# Mutating a minibinder against a bacterial response regulator

The target was a response regulator from Alphaproteobacteria, or possibly one domain of it. Such proteins relay signals in bacterial two-component systems.

Target sequence: MQKKILIVEDNALNLRLFNDLLAAEGYDTVTSNGEGDIAGLARTTRPDLIVMDMRLAQNDGLETTRRIKRDETTRAIPVIAITGCAMAGDEERIMATGCADYLTKPVTLQGFLSSVRRHMH

Starting 69-residue minibinder: DARRERREYLRFAFEQAKEAIRSTSDQDEREDFLESFLRLVRHLRPSLDDDTKELVLRYARKLRRIVYD

Modelled complex:
Amino acid sequence: MQKKILIVEDNALNLRLFNDLLAAEGYDTVTSNGEGDIAGLARTTRPDLIVMDMRLAQNDGLETTRRIKRDETTRAIPVIAITGCAMAGDEERIMATGCADYLTKPVTLQGFLSSVRRHMH
Amino acid sequence: DARRERREYLRFAFEQAKEAIRSTSDQDEREDFLESFLRLVRHLRPSLDDDTKELVLRYARKLRRIVYD
């Protein structure tokens, strides 16, 4: 059974890049551009892991993560946060939502894949 | 045009790798960014036409020069 990853990113080229990198590692992927009901998508697709870019144009990545972690059907799904901001306090805010890990851009292949492997159940 | 979009995507991936390499002085990280690009190319290669295969080889050579120069 192939593990499934939900990738949430509103930049089309970044979304394609993350998708291709994970597919190259043998994962099944579901992509979202960050619009609409992301928590609902997680409920229906039941991914094994979620990669969440915290800077989404239409939605708040932190609030979306909180919704996922409050829902009994999805709260067990690990969420890896990706952010372009590394200011003091940002890590604490992100981790307080219940994220399993937090990665800053630019994301190295090793850092990205290591985080995925470490948190994939 | 699917060919044009694919070449634009590959250029984007190349520029991201180049920028990442230039953002650090850690040689292991620079080599990791290069490997990220090479792994992506290897994954996509079966779907590329001959001219696009040549293009990504030129990108790979440029990145290798930057990493080891």

The site spanned a helical stretch of the target from Leu13 to Glu25 and a loop and helix around Thr108 and Leu109, mixing exposed leucines with charged and polar residues. The binder faced it with helices 1 and 2. All structures and binding effects described here were inferred by computation, not observed.

Each candidate was made from the best design so far, the incumbent, and compared with it.

## The rim of the interface

The first candidate carried Ala20Ser in binder helix 1, where the alanine had packed against the target's Pro106. Against the target, this variant was predicted to perform better than the starting design, and it became the incumbent. The serine made no steady target contact, so the contacts did not explain the gain.

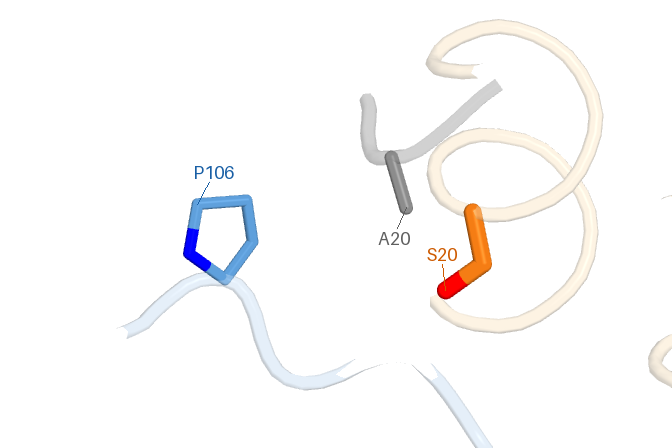
Ala20Ser and the target's Pro106, with the old side chain in gray, the new one in orange and target residues in blue. In every panel, a dashed line is a polar contact in that particular model; the discussion ignores those that don't recur across predictions.

Leu44Phe enlarged a binder residue in helix 2 that had only grazed the target's Asp20. Swapped into the incumbent, it severely impaired predicted binding and was dropped. The ring packed on Asp20, but binder Tyr9 lost its hydrogen bond to the backbone of target Arg16, and binder His43 lost its packing on target Ala23. The added bulk probably pushed neighboring contacts out of place.

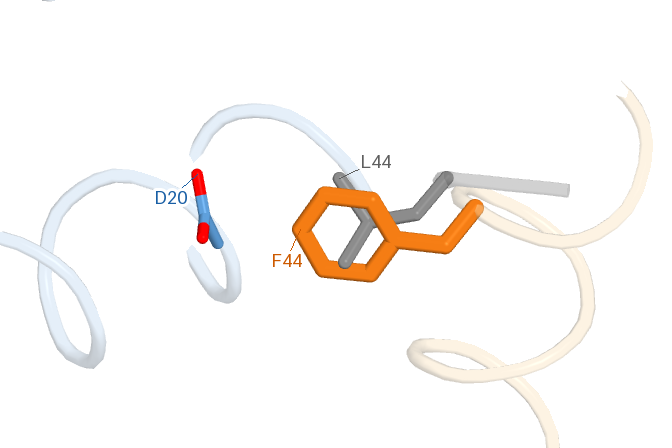
Leu44Phe beside the target's Asp20.

Glu5Ile replaced a glutamate early in binder helix 1 that had brushed the target's Arg16. Here computed binding suffered badly, and the incumbent stayed. The isoleucine found no steady partner. Losing so faint a contact hardly explained the result, although a greasy, beta-branched side chain may have suited this helical position poorly.

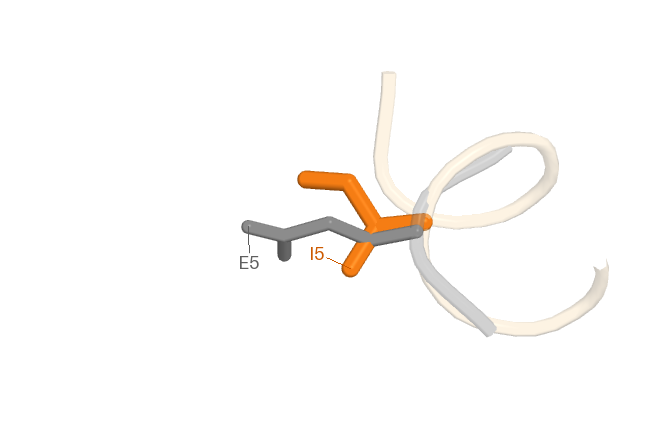
Glu5Ile, with the old binder laid onto the new pose and no target residue near enough to draw.

## Aromatic and charged contacts on the two helices

The next candidate paired Phe12Leu with Arg39Glu. In helix 1, binder Phe12 had packed on the target's Leu13, Asn14 and Leu17, while in helix 2, Arg39 had formed a salt bridge with the target's Glu25. With both mutations included, the binder was expected to fall far short of the incumbent, and neither was kept. It could not be placed on the target with confidence. A smaller hydrophobic surface and an acid facing another acid were both plausible causes, but their effects could not be separated.

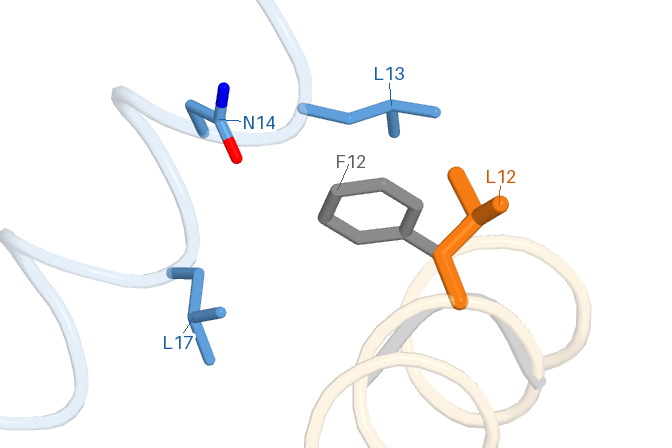
Phe12Leu laid onto the earlier design's pose, with the target's Leu13, Asn14 and Leu17.

Phe33Trp altered a helix 2 residue that had rested on the target's Thr108 and Leu109. Modelled binding after this mutation was far worse than the incumbent's, so phenylalanine stayed. The tryptophan retained those contacts and also packed on and hydrogen-bonded to target Gln110. Added contacts evidently did not guarantee a better fit, and the larger ring may have crowded this corner.

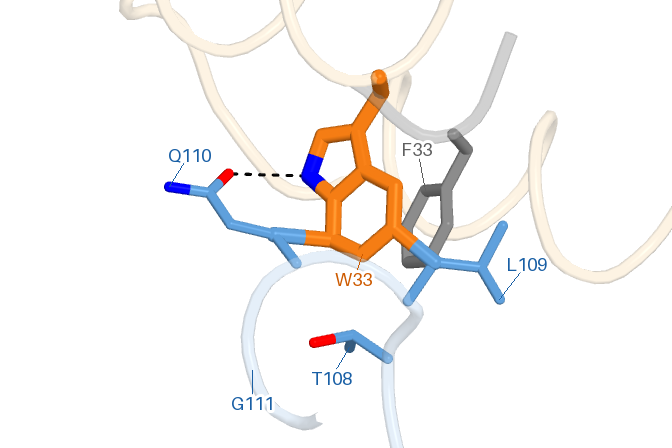
Phe33Trp with the target's Thr108, Leu109, Gln110 and Gly111.

Glu29Asp and Asp32His came together in helix 2. Binder Glu29 had just reached the target's Gln110, while Asp32 had packed against that residue and hydrogen-bonded to its backbone. Introduced into the binder, the pair was a predicted setback and was discarded. Asp29 now hydrogen-bonded to Gln110, and His32 bonded to target Arg117 instead. Aspartate is well suited to accepting a backbone hydrogen bond, so losing that bond may have hurt, but neither mutation was tested alone.

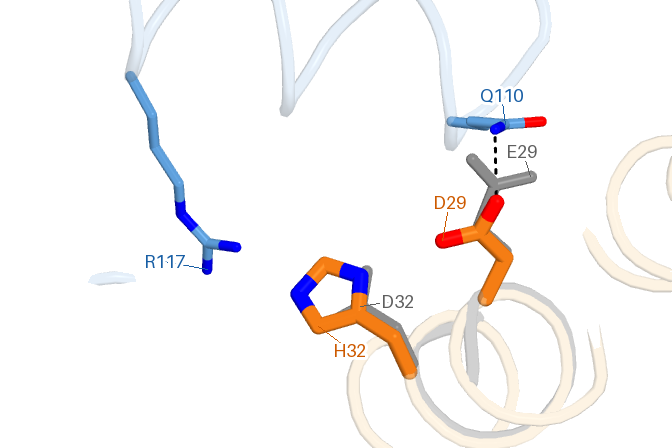
Asp32His and Glu29Asp with the target's Gln110 and Arg117, the old binder laid onto the new pose.

## The helix 1 face and its neighbors

Tyr9Ile was combined with Leu40Phe. Binder Tyr9 had lain across the target's Leu13, Arg16, Leu17 and Asp20, hydrogen-bonding to Asp20 and the Arg16 backbone. Leu40, in helix 2, had also packed on Asp20. This variant was predicted to perform far worse than the incumbent and was set aside. No reliable bound arrangement emerged. Isoleucine lacked the tyrosine's ring and hydroxyl, though crowding by Phe40 could also have contributed.

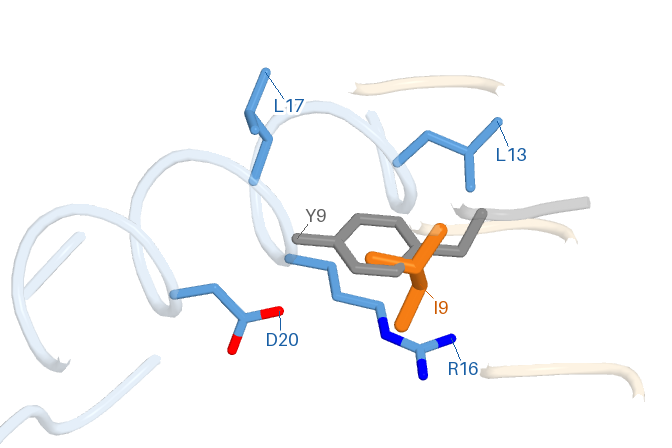
Tyr9Ile laid onto the earlier design's pose, with the target's Leu13, Arg16, Leu17 and Asp20.

Another candidate joined Tyr9Ile to Leu44Asn, replacing the same tyrosine along with the leucine that skimmed target Asp20. The swap greatly impaired computed binding and was not adopted. Again the binder's placement was uncertain. The shared Tyr9Ile was the natural suspect, but each of these candidates carried a second mutation that might have done its own harm.

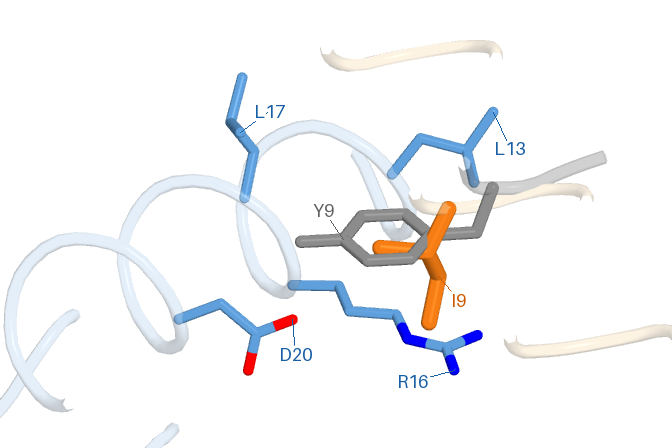
Tyr9Ile against the target's Leu13, Arg16, Leu17 and Asp20, overlaid on the earlier design's pose.

Glu5Phe returned to the binder glutamate at the fringe of target Arg16. Predicted binding suffered, and the glutamate stayed. The ring packed on the target's Ala12 and Leu13, and binder Glu8 gained packing on Leu13, but Tyr9 lost its hydrogen bond to the Arg16 backbone. The new contacts may have shifted helix 1 at the tyrosine's expense.

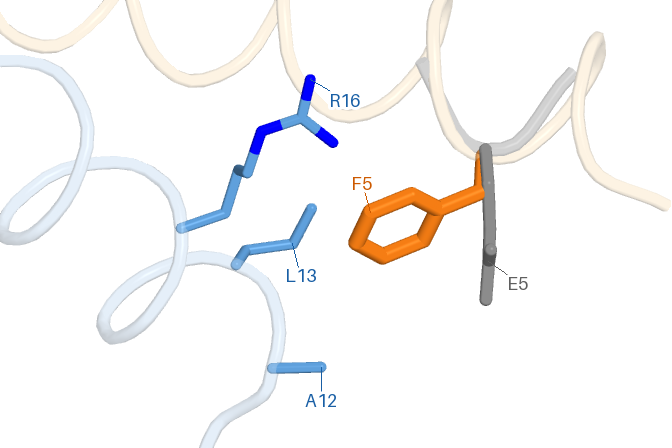
Glu5Phe with the target's Ala12, Leu13 and Arg16, the old binder laid onto the new pose.

Phe12Asn, on its own, changed the binder ring that covered the target's Leu13, Asn14 and Leu17. With it included, the binder was expected to underperform the incumbent by a wide margin, and it was rejected. The model gave no trustworthy pose. A small polar amide was probably a poor cover for exposed leucines, and the earlier Phe12Leu candidate was also consistent with a need for a broad hydrophobic ring.

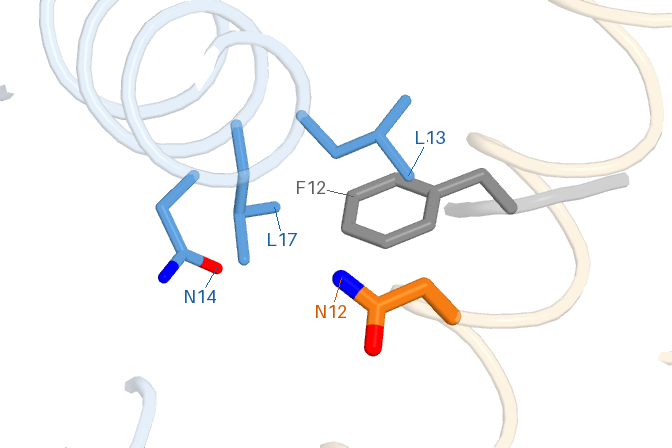
Phe12Asn with the target's Leu13, Asn14 and Leu17.

Tyr9Ser arrived with Asp32Pro, replacing the binder tyrosine that spanned target Leu13 to Asp20 and the aspartate bonded to the backbone of target Gln110. Modelled binding was far worse than the incumbent's, and both were dropped. No convincing complex was found. Serine keeps a hydroxyl but has little reach, while proline tends to disrupt a helix, so either could have been responsible.

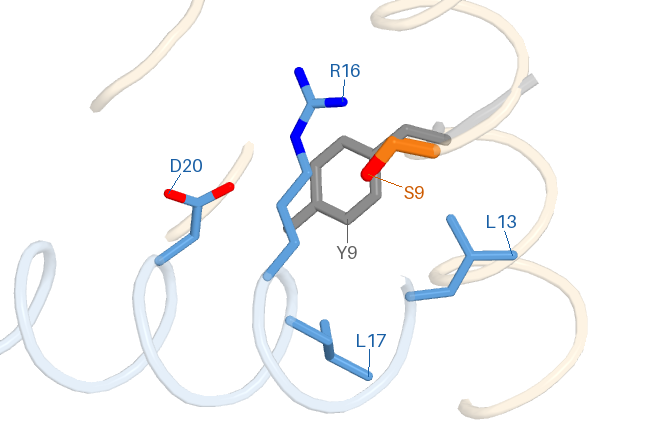
Tyr9Ser laid onto the earlier design's pose, near the target's Leu13, Arg16, Leu17 and Asp20.

Tyr9Leu then changed only the tyrosine, with its packing along the target helix and its hydrogen bonds to Arg16 and Asp20. It was a large predicted setback, leaving the incumbent in place. This binder also lacked a dependable pose, and no second mutation shared the blame. Leucine is hydrophobic and comfortable in helices, so the position probably needed the tyrosine's ring, its hydroxyl or both.

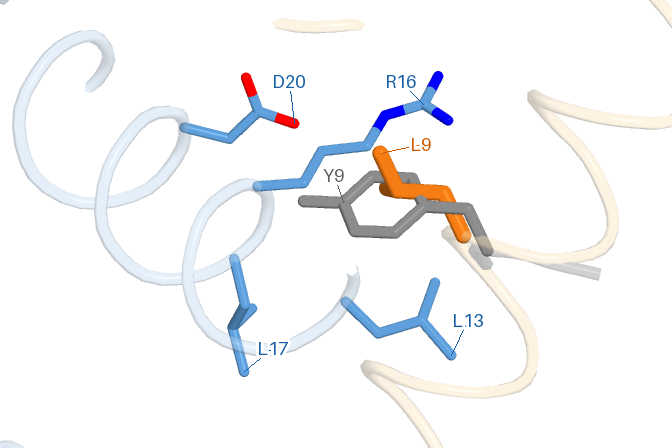
Tyr9Leu overlaid on the earlier design's pose, with the target's Leu13, Arg16, Leu17 and Asp20.

## The outskirts of the binding face

Arg3Lys exchanged one positive side chain for another near the start of binder helix 1, where the arginine had made no steady target contact. The variant was predicted to perform far better than the incumbent and took its place, carrying Ala20Ser along. The lysine had no lasting contact either. Elsewhere, binder Gln16 gained packing on target Leu109, Ser36 a hydrogen bond to target Arg117, and Leu44 packing on target Asp20. The binder seemed to have settled differently, though the contacts did not reveal why.

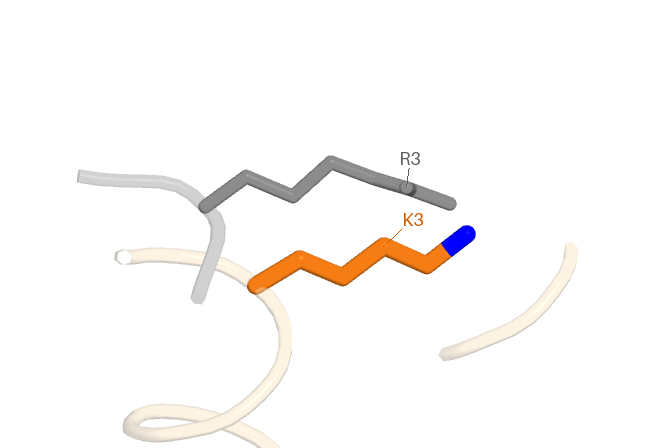
Arg3Lys, with no target residue close enough to draw.

His43Phe changed a helix 2 residue that had packed on the target's Ala23 and Ala24. The swap left computed binding about the same and was not kept. Phenylalanine held both alanines and reached target Asp20. Binder Ser20 gained packing on target Leu109, while Leu44 lost its packing on Asp20. Either flat ring apparently served to cover these small side chains.

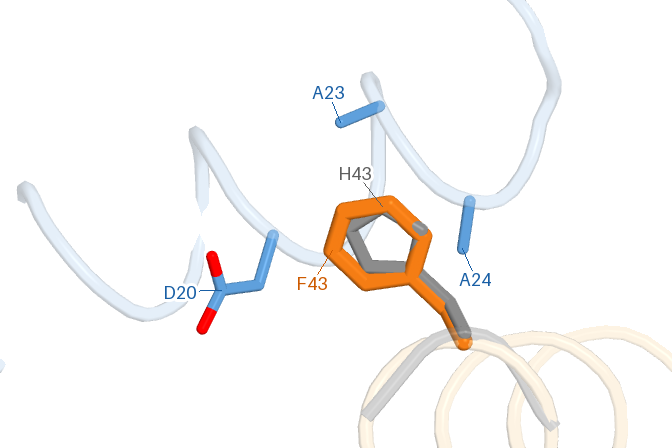
His43Phe with the target's Asp20, Ala23 and Ala24.

Ser25Arg lay in a binder loop, where the serine had no regular contact with the target. Predicted binding suffered, so the serine remained. The arginine found no partner, and binder Leu44 lost its packing on target Asp20. Any effect was presumably indirect, and the contacts offered little further explanation.

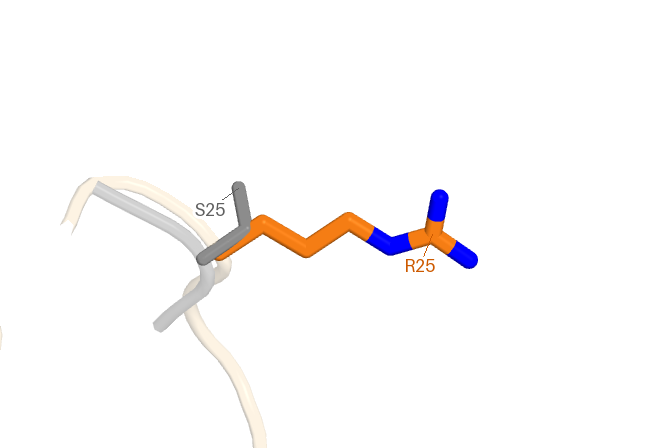
Ser25Arg, with no target residue within drawing range.

## Around the target's Leu17, Leu109 and Arg16

Ala13Ile enlarged a helix 1 residue that had lightly touched the target's Leu17 and Leu109. With it included, the binder was expected to track the incumbent closely, and alanine was retained. The isoleucine packed on Leu17, and binder Tyr9 gained a hydrogen bond to that leucine's backbone. There seemed to be room for a larger side chain, but little reward for it.

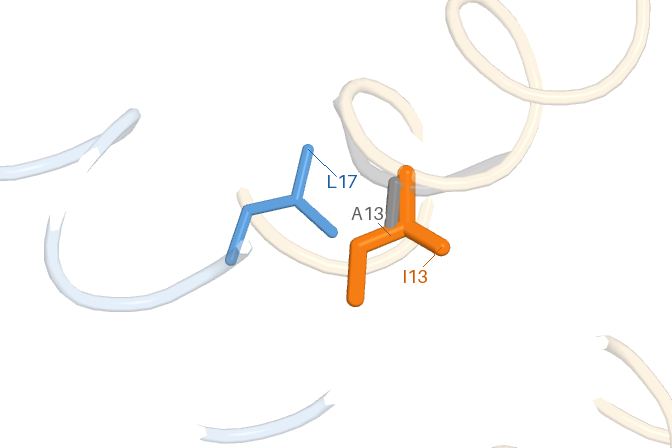
Ala13Ile beside the target's Leu17.

Gln16Thr and Phe33Ala shortened a side chain on each binder helix. Gln16 had packed on the target's Leu17 and Leu109, and Phe33 on its Leu109, Gln110 and Leu113. Modelled binding after these mutations was better than the incumbent's, and this candidate replaced it.

Thr16 kept the Leu17 contact, while Ala33 only skimmed Leu109 and Gln110. Binder Ala17 and Ser36 now packed on Leu109, and the backbone of Ser20 hydrogen-bonded to Gln110, although Ser36 lost its bond to target Arg117. Removing bulk may have let the helices close around Leu109. That would fit the Phe33Trp result, but neither mutation could be credited alone.

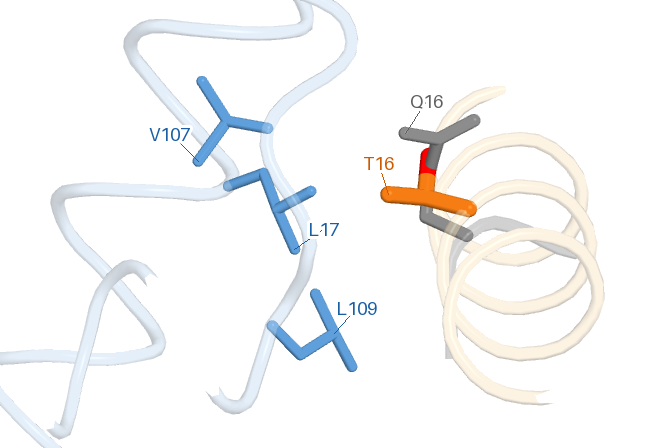
Gln16Thr with the target's Leu17, Val107 and Leu109.

Glu5Ala trimmed the binder glutamate that brushed target Arg16. It was a neutral change for predicted binding and was not carried forward. The alanine made no steady contact. In this incumbent, at least, the charge appeared dispensable, suggesting that the trouble with isoleucine and phenylalanine had come from their bulk or shape.

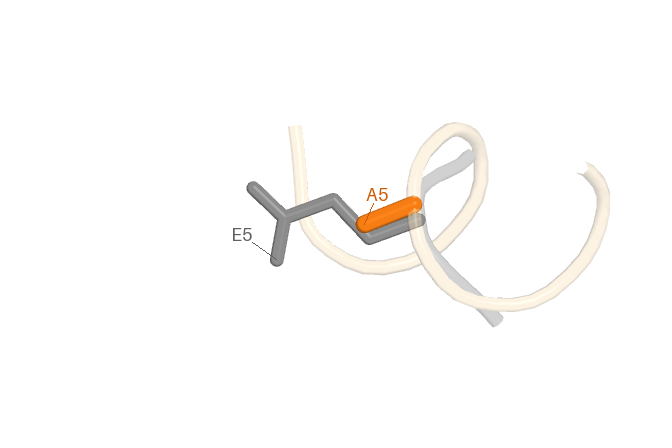
Glu5Ala, with no target residue near enough to show.

## The assembled interface

The best design carried Arg3Lys, Gln16Thr, Ala20Ser and Phe33Ala. It was predicted to bind far better than the starting design, with a confidently modelled interface.

Final sequence: DAKRERREYLRFAFETAKESIRSTSDQDEREDALESFLRLVRHLRPSLDDDTKELVLRYARKLRRIVYD

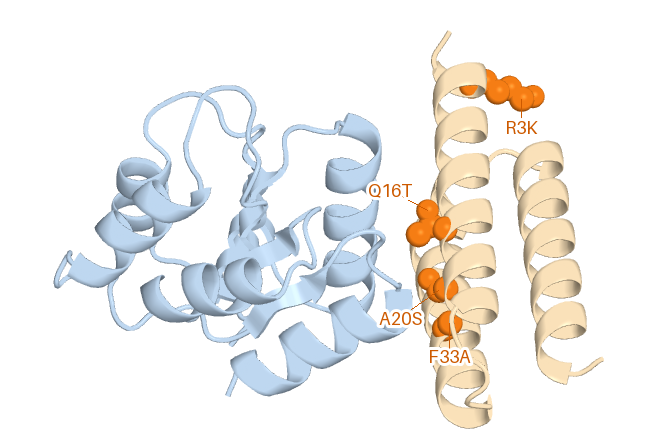
The whole final complex, with the target in pale blue, the binder in pale orange and side chains that differ from the start as orange spheres.

The predictions favored two aromatic anchors on binder helix 1: Tyr9, packing along the target helix and hydrogen-bonding to Asp20 and the Arg16 backbone, and Phe12, covering the target's Leu13, Asn14 and Leu17. Every candidate that replaced either one lost a credible pose.

Around the target's Leu17 and Leu109, they favored compact side chains: binder Thr16, Ala17, Ser20, Ala33 and Ser36. Along helix 2, the best design kept Arg39 paired with target Glu25 and Leu40 on target Asp20 and Leu21, though neither was varied alone. Position 43 accepted histidine or phenylalanine over the target's alanines. Away from the interface, lysine was strongly preferred to arginine at position 3, for reasons that remained unclear.

The predictions argued against bulky hydrophobic residues at binder position 5, tryptophan at 33, phenylalanine at 44, arginine at 25 and the combination of Asp29 with His32. Overall, they favored keeping the aromatic anchors and leaving room around them, even where a larger side chain would touch more of the target.